Side-chain replacements in a minibinder against a nucleotidyltransferase domain-containing protein

An aspartate on a β-strand stands out in an otherwise arginine-rich site on the target, a nucleotidyltransferase domain-containing protein from Sulfobacillus thermosulfidooxidans. All structures and outcomes below are computed predictions, untested by experiment.

Target sequence: MDRSAILHDYIQKMVAVGHPEAIVVFGSEANHTANDESDFDFLVIEQNADPPRQRAIKYQMALRPRIIASDILVRTPEELQQAVAEGNPVMREILQKGRWVYGESSTFTTS

Starting 72-residue binder: MTDFTDDELLAMAEGIVDDIYREDPLMGPNNALNTGVFMLAKLVGIDDDEFDDAFVERVWAIVERKRKEYRR

This is the structural model for those sequences.
């Protein structure tokens, strides 16, 4: 199984159905500890007025039928900035240590 | 603010989450939780943010159990 090719395919599919500013891969795929059974973990950063629980549905549908299990978090830039400011360690780790596979990390940095 | 008890709501959630995983066995658990809660809210006629955190945690337990059932 070519996990890298599938990852790129999933990124393309997500970009086609939404308008993300960025996509970050985190968890085992980001730190190269993934195996063939590992999920892809995505954070999609997009301006989105929908209620939070509904935002990922379009992305979920775009990846069907899946070959690799995947979980998709969707947050606005403002929500992420607020979570980091409030000391949310999970979001801070994703933004700092995640692999930015679409868009740029500059949303949360001055450089 | 529904006419259903928590036990009745959880039984409905069980069926919804089962349907979700039957259609998409490789869906991640965060997605299954959010979709399941959204569909339950729609089914009973409330907004999905009206479920309290304790109830949502019980749906999460259903999601984790069903995820294990659908992954070999």
């Amino acid at each position: 199984m070519d996990r890298s090719a599938i990852l790129h395919d999933y990124i393309q599919k997500m970009v086609a159905v939404g308008h993300p500013e960025a996509i970050v891969v985190f968890g085992s795929e980001a730190n190269h500890t993934a195996n063939d059974e590992s999920d892809f973990d995505f954070l999609v950063i997009e301006q989105n007025a929908d209620p939070p629980r509904q935002r990922a549905i379009k992305y979920q549908m775009a990846l069907r039928p899946r070959i690799i299990a995947s979980d998709i978090l969707v947050r606005t830039p403002e929500e992420l900035q607020q979570a980091v400011a409030e000391g949310n360690p999970v979001m801070r780790e994703i933004l700092q240590k995640g692999r930015w596979v679409y868009g740029e990390s500059s949303t949360f940095t001055t450089s | 603010m529904t006419d259903f008890t928590d036990d009745e709501l959880l039984a409905m959630a069980e069926g919804i989450v089962d349907d979700i995983y039957r259609e998409d066995p490789l869906m991640g658990p965060n997605n299954a939780l959010n979709t399941g809660v959204f569909m339950l809210a729609k089914l009973v006629g409330i907004d999905d943010d009206e479920f309290d955190d304790a109830f949502v945690e019980r749906v999460w337990a259903i999601v984790e159990r069903k995820r294990k059932e659908y992954r070999r």

That aspartate is target Asp71, and target Arg53, Arg64 and Arg66 supply the site's positive charge. Replacements are always in the binder. Each design is compared with the parent sequence, meaning the best one so far.

Design 1. N30E with N31D is predicted to weaken binding. Both positions in binder helix 2 keep their backbone hydrogen bonds to target Asp71, but Glu30 lacks the old packing on target Leu73, and Asp31 brings negative charge close to Asp71. Repulsion is a likely cost, though the replacements are not separated.

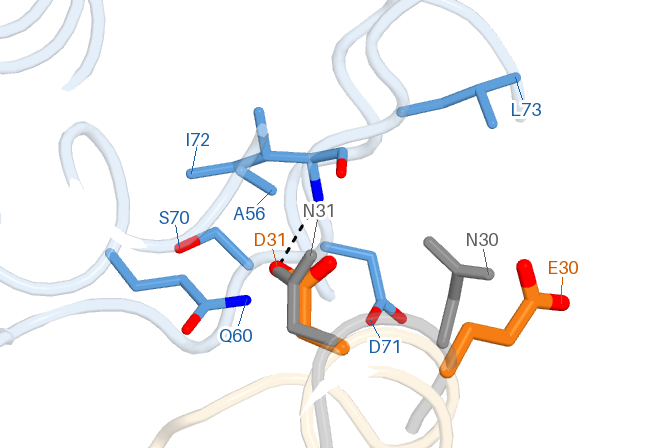
N30E and N31D near target Gln60, Asp71, Ile72 and Leu73, with old side chains gray, new ones orange and target residues blue. Here and below, any dashes link polar atoms that lie close in one sampled model; a bond that most other predictions lack is treated as absent in the text.

Design 2. With N34D, predicted affinity roughly matches the parent's. A hydrogen bond from helix 2 to target Arg53 becomes a salt bridge, and packing persists. The cost of removing water from the charges may offset their attraction.

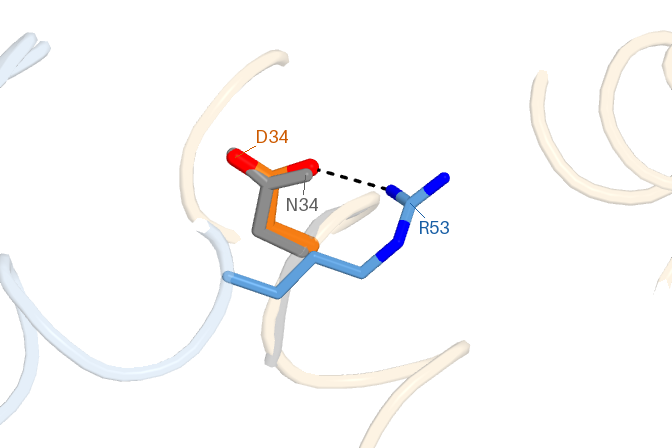
N34D beside target Arg53.

Design 3. For F38L with V56L, predicted binding is up. Phe38 in helix 2 packs on target Gln54 and Ile57, whereas the smaller Leu38 rests on Gln54 and Arg53. Position 56 in helix 3 only grazes Arg53 with either side chain. Binder Leu26 gains packing on target Ile68, and binder Asp48 forms a salt bridge with Arg53. The fit around this arginine may improve, but neither replacement can be credited alone. Both enter the parent sequence.

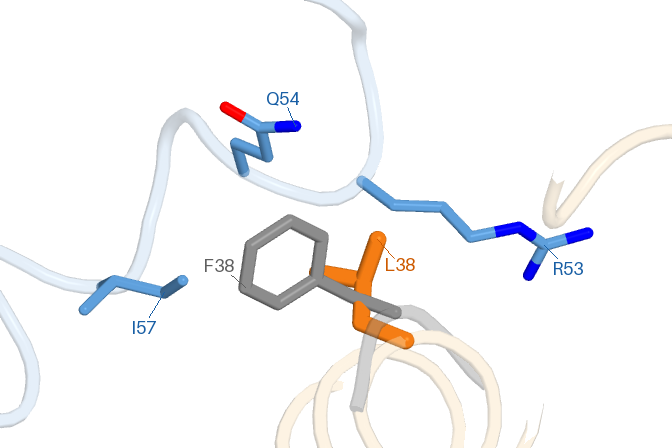
F38L with target Arg53, Gln54 and Ile57.

Design 4. With D48W and R71Y in place, the modelled binder plausibly binds far worse. In a binder loop, Trp48 lies against target Pro51, Pro52 and Arg53 but gives up the Arg53 salt bridge. In helix 3, Tyr71 trades a salt bridge with target Asp39 for hydrogen bonds to Asp39 and the target Glu37 backbone, plus packing on target Ala69. The aromatic contacts apparently fail to replace the charge pairs.

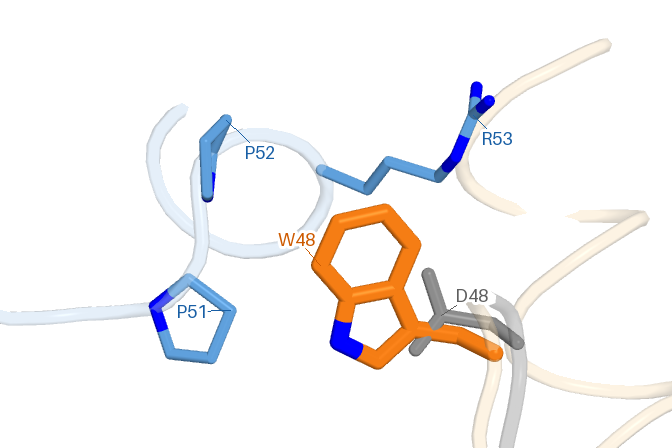
D48W with target Pro51, Pro52 and Arg53.

Design 5. For M27Q, the predicted strength of binding shrinks sharply. Met27, in the loop before helix 2, packs on target Gln60, while Gln27 hydrogen-bonds to it. Binder Glu23 also loses its salt bridge with target Arg64, and binder Leu26 and Asn31 lose some packing. Nonpolar contact here may help seat the whole loop.

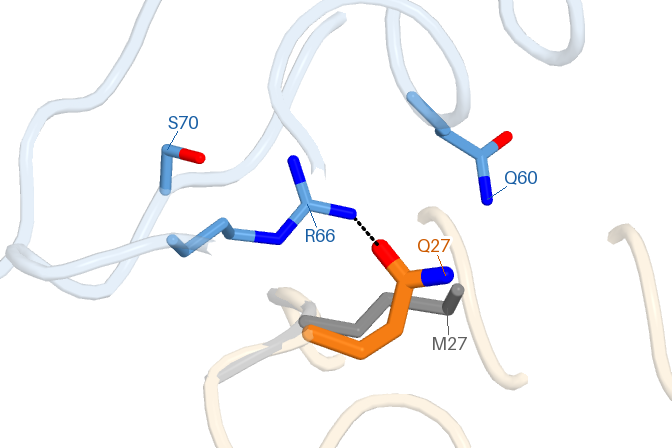
M27Q with target Gln60, Arg66 and Ser70.

Design 6. Under E23D and N31H, the interface is expected to become much weaker. The parent's Glu23 pairs with target Arg64, and its Asn31 fits against target Gln60, Asp71 and Ile72, hydrogen-bonding to the last two. A histidine ring may crowd that space, but the new complex cannot be modelled reliably, so the cause is uncertain.

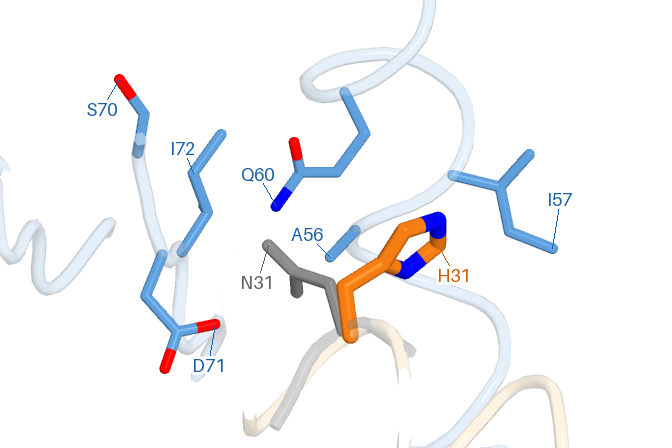
N31H with target Gln60, Asp71 and Ile72.

Design 7. R67Y is a predicted loss for binding. The salt bridge from helix 3 to target Asp39 becomes a neutral hydrogen bond, which appears to be a poorer substitute in this parent sequence.

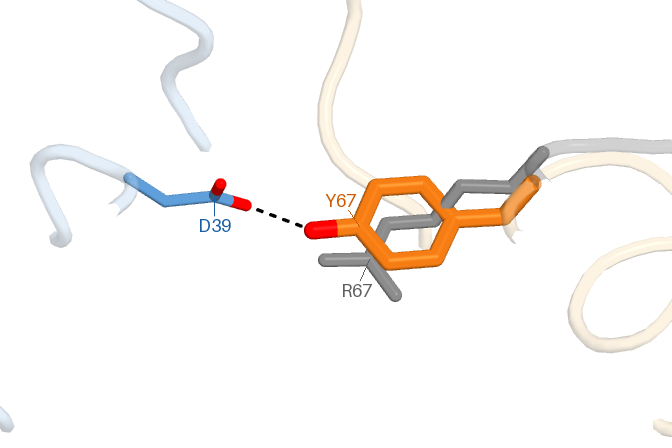
R67Y beside target Asp39.

Design 8. L38V leaves computed affinity about level. Valine still packs on target Arg53 and Gln54, and binder Asp48 exchanges its Arg53 salt bridge for hydrogen bonds to those residues. Either aliphatic side chain seems adequate, and the parent keeps leucine.

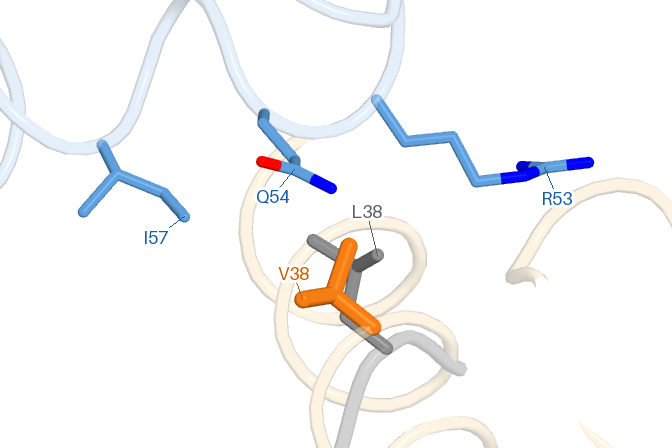
L38V with target Arg53, Gln54 and Ile57.

Design 9. For M27L with R72Q, modelled binding is up. Leu27 packs on target Gln60 as methionine does, and the binder's last residue makes no lasting contact as either arginine or glutamine. Branched, less flexible leucine may seat the loop better, although the contacts show no clear gain and the effects are not separated here. Both replacements are carried forward.

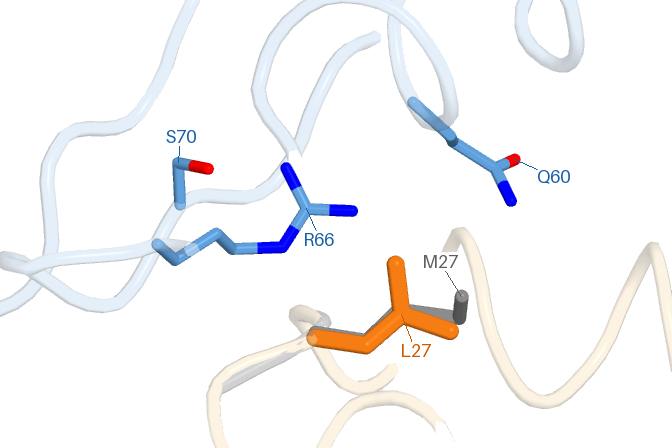
M27L with target Gln60, Arg66 and Ser70.

Design 10. With L27K in place, the binder is predicted to bind less well. Lysine gives up the packing on target Gln60 and places positive charge near target Arg66, and binder Thr35 loses a hydrogen bond to Gln60. Lost packing and repulsion probably outweigh the new contacts made by neighbouring residues.

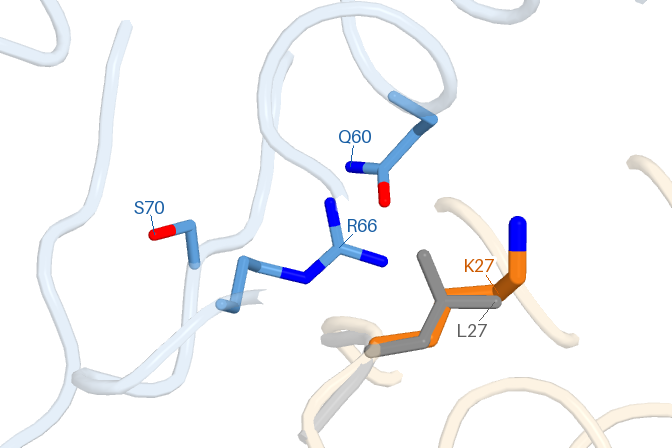
L27K with target Gln60, Arg66 and Ser70.

Design 11. For E23D with R67Y, the predicted strength of binding persists. Asp23 in helix 1 keeps the salt bridge and backbone hydrogen bond to target Arg64, while Tyr67 again trades the target Asp39 salt bridge for a hydrogen bond. New hydrogen bonds from binder Asn30 and Arg71 to the target backbone may offset the loss seen in design 7. The tolerance of Asp23 also points to His31 as the likelier problem in design 6. The parent sequence is unchanged.

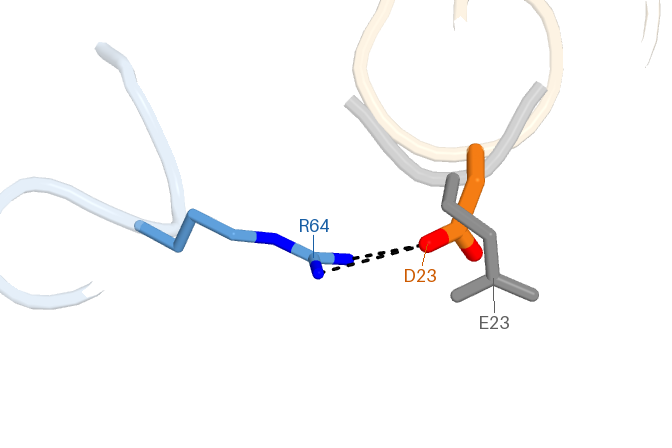
E23D beside target Arg64.

Design 12. Under L27Y and L56W, the computed interface becomes much weaker. Tyr27 still packs on target Gln60, and Trp56 now rests on target Arg53. However, binder Asn30 loses its packing on target Leu73, and binder Asn34 and Thr35 lose hydrogen bonds to Arg53 and Gln60, respectively. Either large ring could be displacing helix 2.

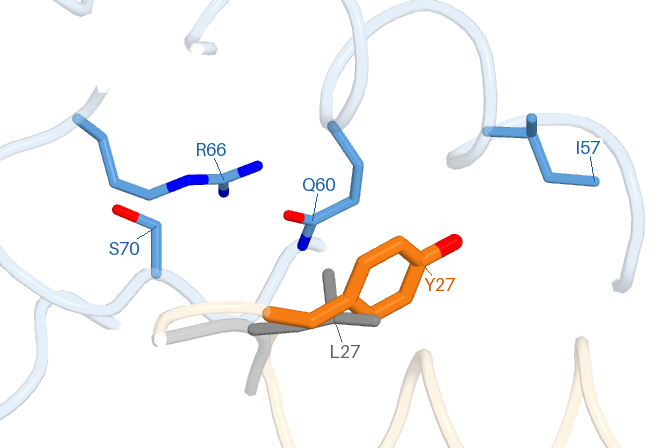
L27Y with target Ile57, Gln60, Arg66 and Ser70.

Design 13. L26M with L27A is a large predicted loss. Met26 keeps the backbone pairing with target Ser70 and packing on target Arg66 and Ala69, but misses target Ile67. Ala27 no longer reaches target Gln60, and the salt bridge from binder Glu23 to target Arg64 disappears. Together these changes suggest an underpacked loop.

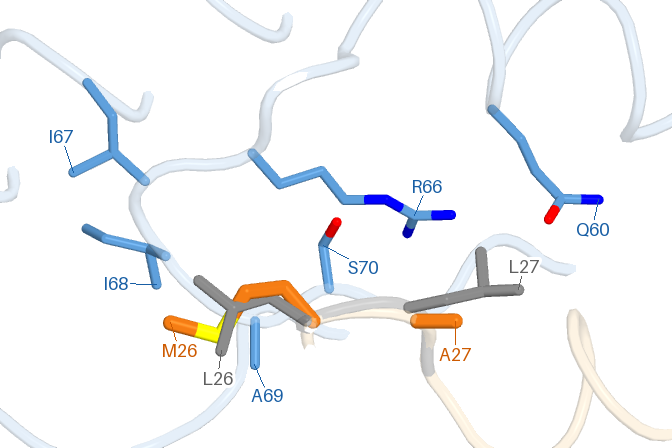
L26M and L27A with target Gln60, Arg66, Ile67, Ala69 and Ser70.

Design 14. With D24T, predicted affinity decreases steeply. Asp24, in the same loop, packs on target Arg64 and forms a salt bridge with target Arg66, whereas threonine offers only a hydrogen bond to Arg64. This lone replacement suggests that negative charge matters between the arginines.

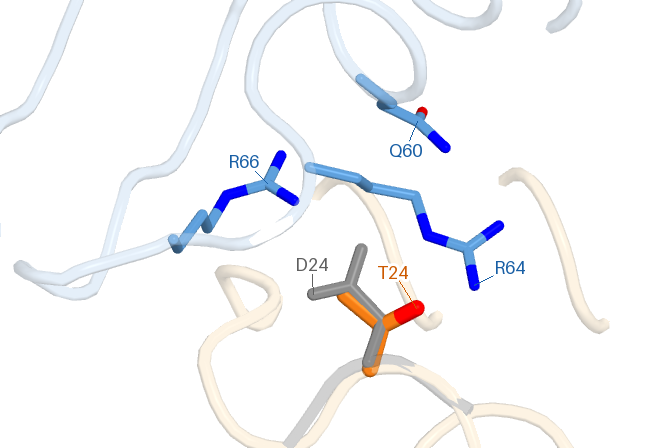
D24T with target Gln60, Arg64 and Arg66.

Design 15. For L33H, predicted binding is up. Neither side chain at this helix 2 position stays in contact with the target. Binder Asp24 gains packing on target Arg66, and binder Asp48 swaps packing on target Arg53 for a backbone hydrogen bond, while binder Asn34 loses its hydrogen bond to Arg53. These shifts do not clearly explain the gain, which may be indirect. His33 joins the parent sequence.

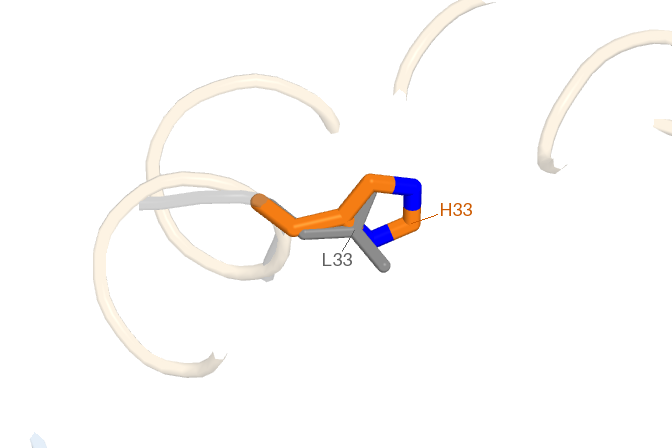
L33H, with no target residue close enough to be drawn.

Design 16. With N31S in place, the model suggests poorer binding. Serine hydrogen-bonds to target Asp71 and the target Ile72 backbone but, unlike asparagine, packs on neither. Given the aspartate and histidine variants, this position appears to need a neutral polar side chain of asparagine's size.

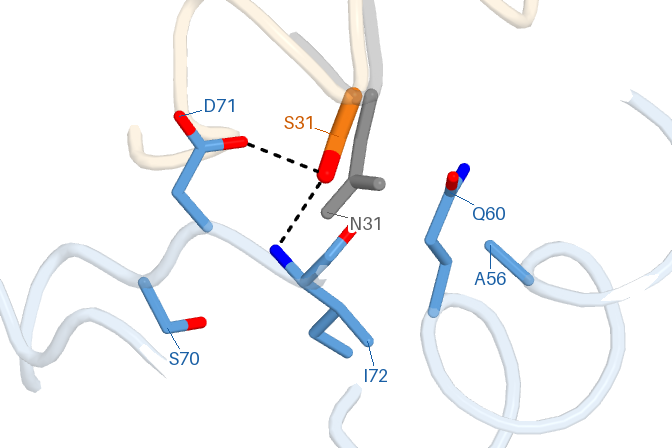
N31S with target Gln60, Asp71 and Ile72.

Design 17. For L27M, the predicted strength of binding drops sharply. Where leucine packs on target Gln60, the restored methionine only brushes Gln60, Arg66 and Ser70. This reversion isolates position 27 and supports leucine as a contributor in design 9, probably through its shape, since both residues are nonpolar.

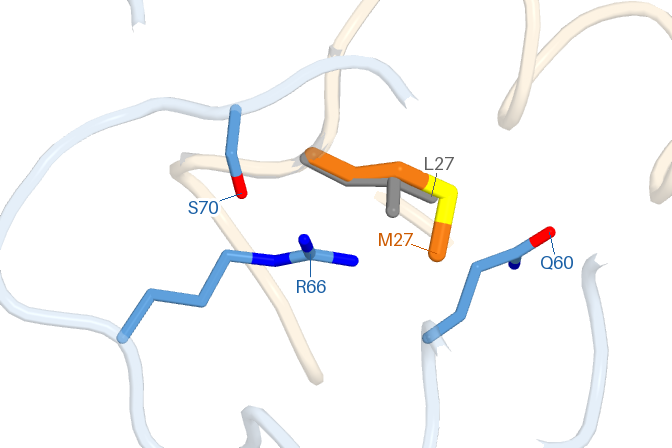
L27M with target Gln60, Arg66 and Ser70.

Design 18. Under G28R and L56E, the interface is expected to weaken greatly. The parent's Gly28 pairs its backbone with target Ser70, while its Leu56 scarcely meets target Arg53. Arginine may not fit so close to the strand, or glutamate may disturb the binder's fold. No dependable bound structure emerges to distinguish these possibilities.

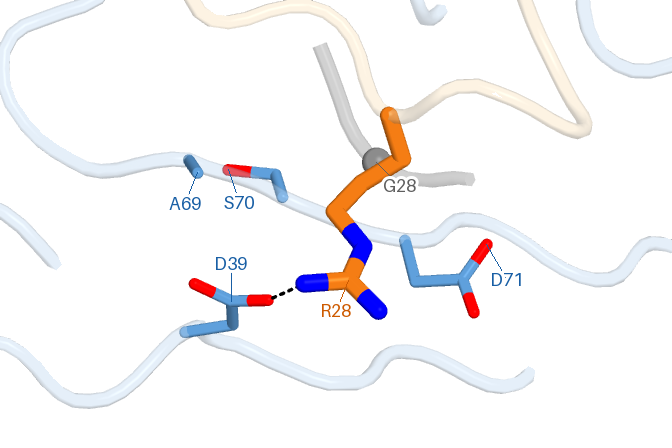
G28R with target Asp39, Ala69, Ser70 and Asp71.

Design 19. E23M with L26A is a heavy predicted loss. Met23 forfeits the salt bridge and backbone hydrogen bond to target Arg64. Ala26 keeps the pairing with target Ser70 but loses target Ile67, and binder Asp24 stops packing on target Arg66. Lost charge and lost nonpolar contact could both contribute.

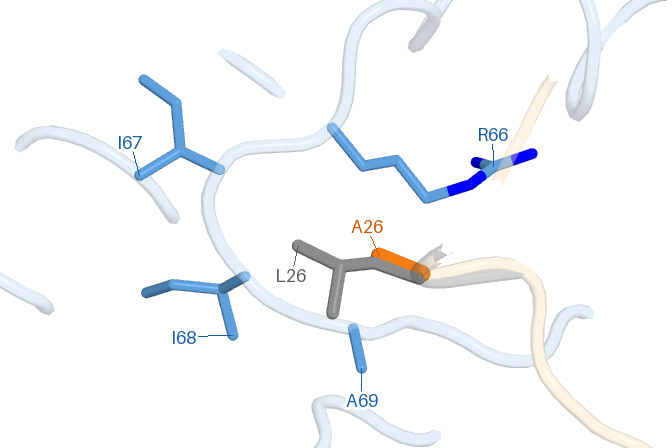
L26A with target Arg66, Ile67, Ile68 and Ala69.

The best overall is design 15, which carries M27L, L33H, F38L, V56L and R72Q. It is predicted to bind far better than the starting binder, and its interface is modelled with confidence.

Final sequence: MTDFTDDELLAMAEGIVDDIYREDPLLGPNNAHNTGVLMLAKLVGIDDDEFDDAFLERVWAIVERKRKEYRQ

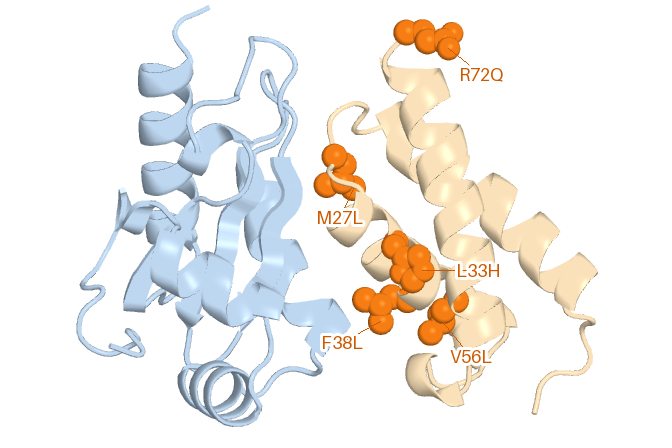
The final complex, with the target pale blue, the binder pale orange and side chains that differ from the start shown as orange spheres.

The predictions favor a binder that follows the target's Ser70–Leu73 strand closely. The backbones of binder Leu26 and Gly28 pair with Ser70, and neutral binder Asn30 and Asn31 engage Asp71. Leucines at binder positions 26 and 27 cover target Ile67 and Gln60, respectively, while leucine or valine at 38 rests on target Arg53 and Gln54. Complementary charges surround this centre: binder Glu23 (or aspartate), Asp24 and Asp48 meet target Arg64, Arg66 and Arg53, and binder Arg67 and Arg71 meet target Asp39.

The predictions disfavor acids beside target Asp71, positive charge beside target Arg66, and the loss of binder Asp24. They also disfavor every tested alternative to binder Leu27 and Asn31. Bulky side chains at binder positions 28 and 48, and departures from Leu26, warrant caution, although these appear only in paired replacements.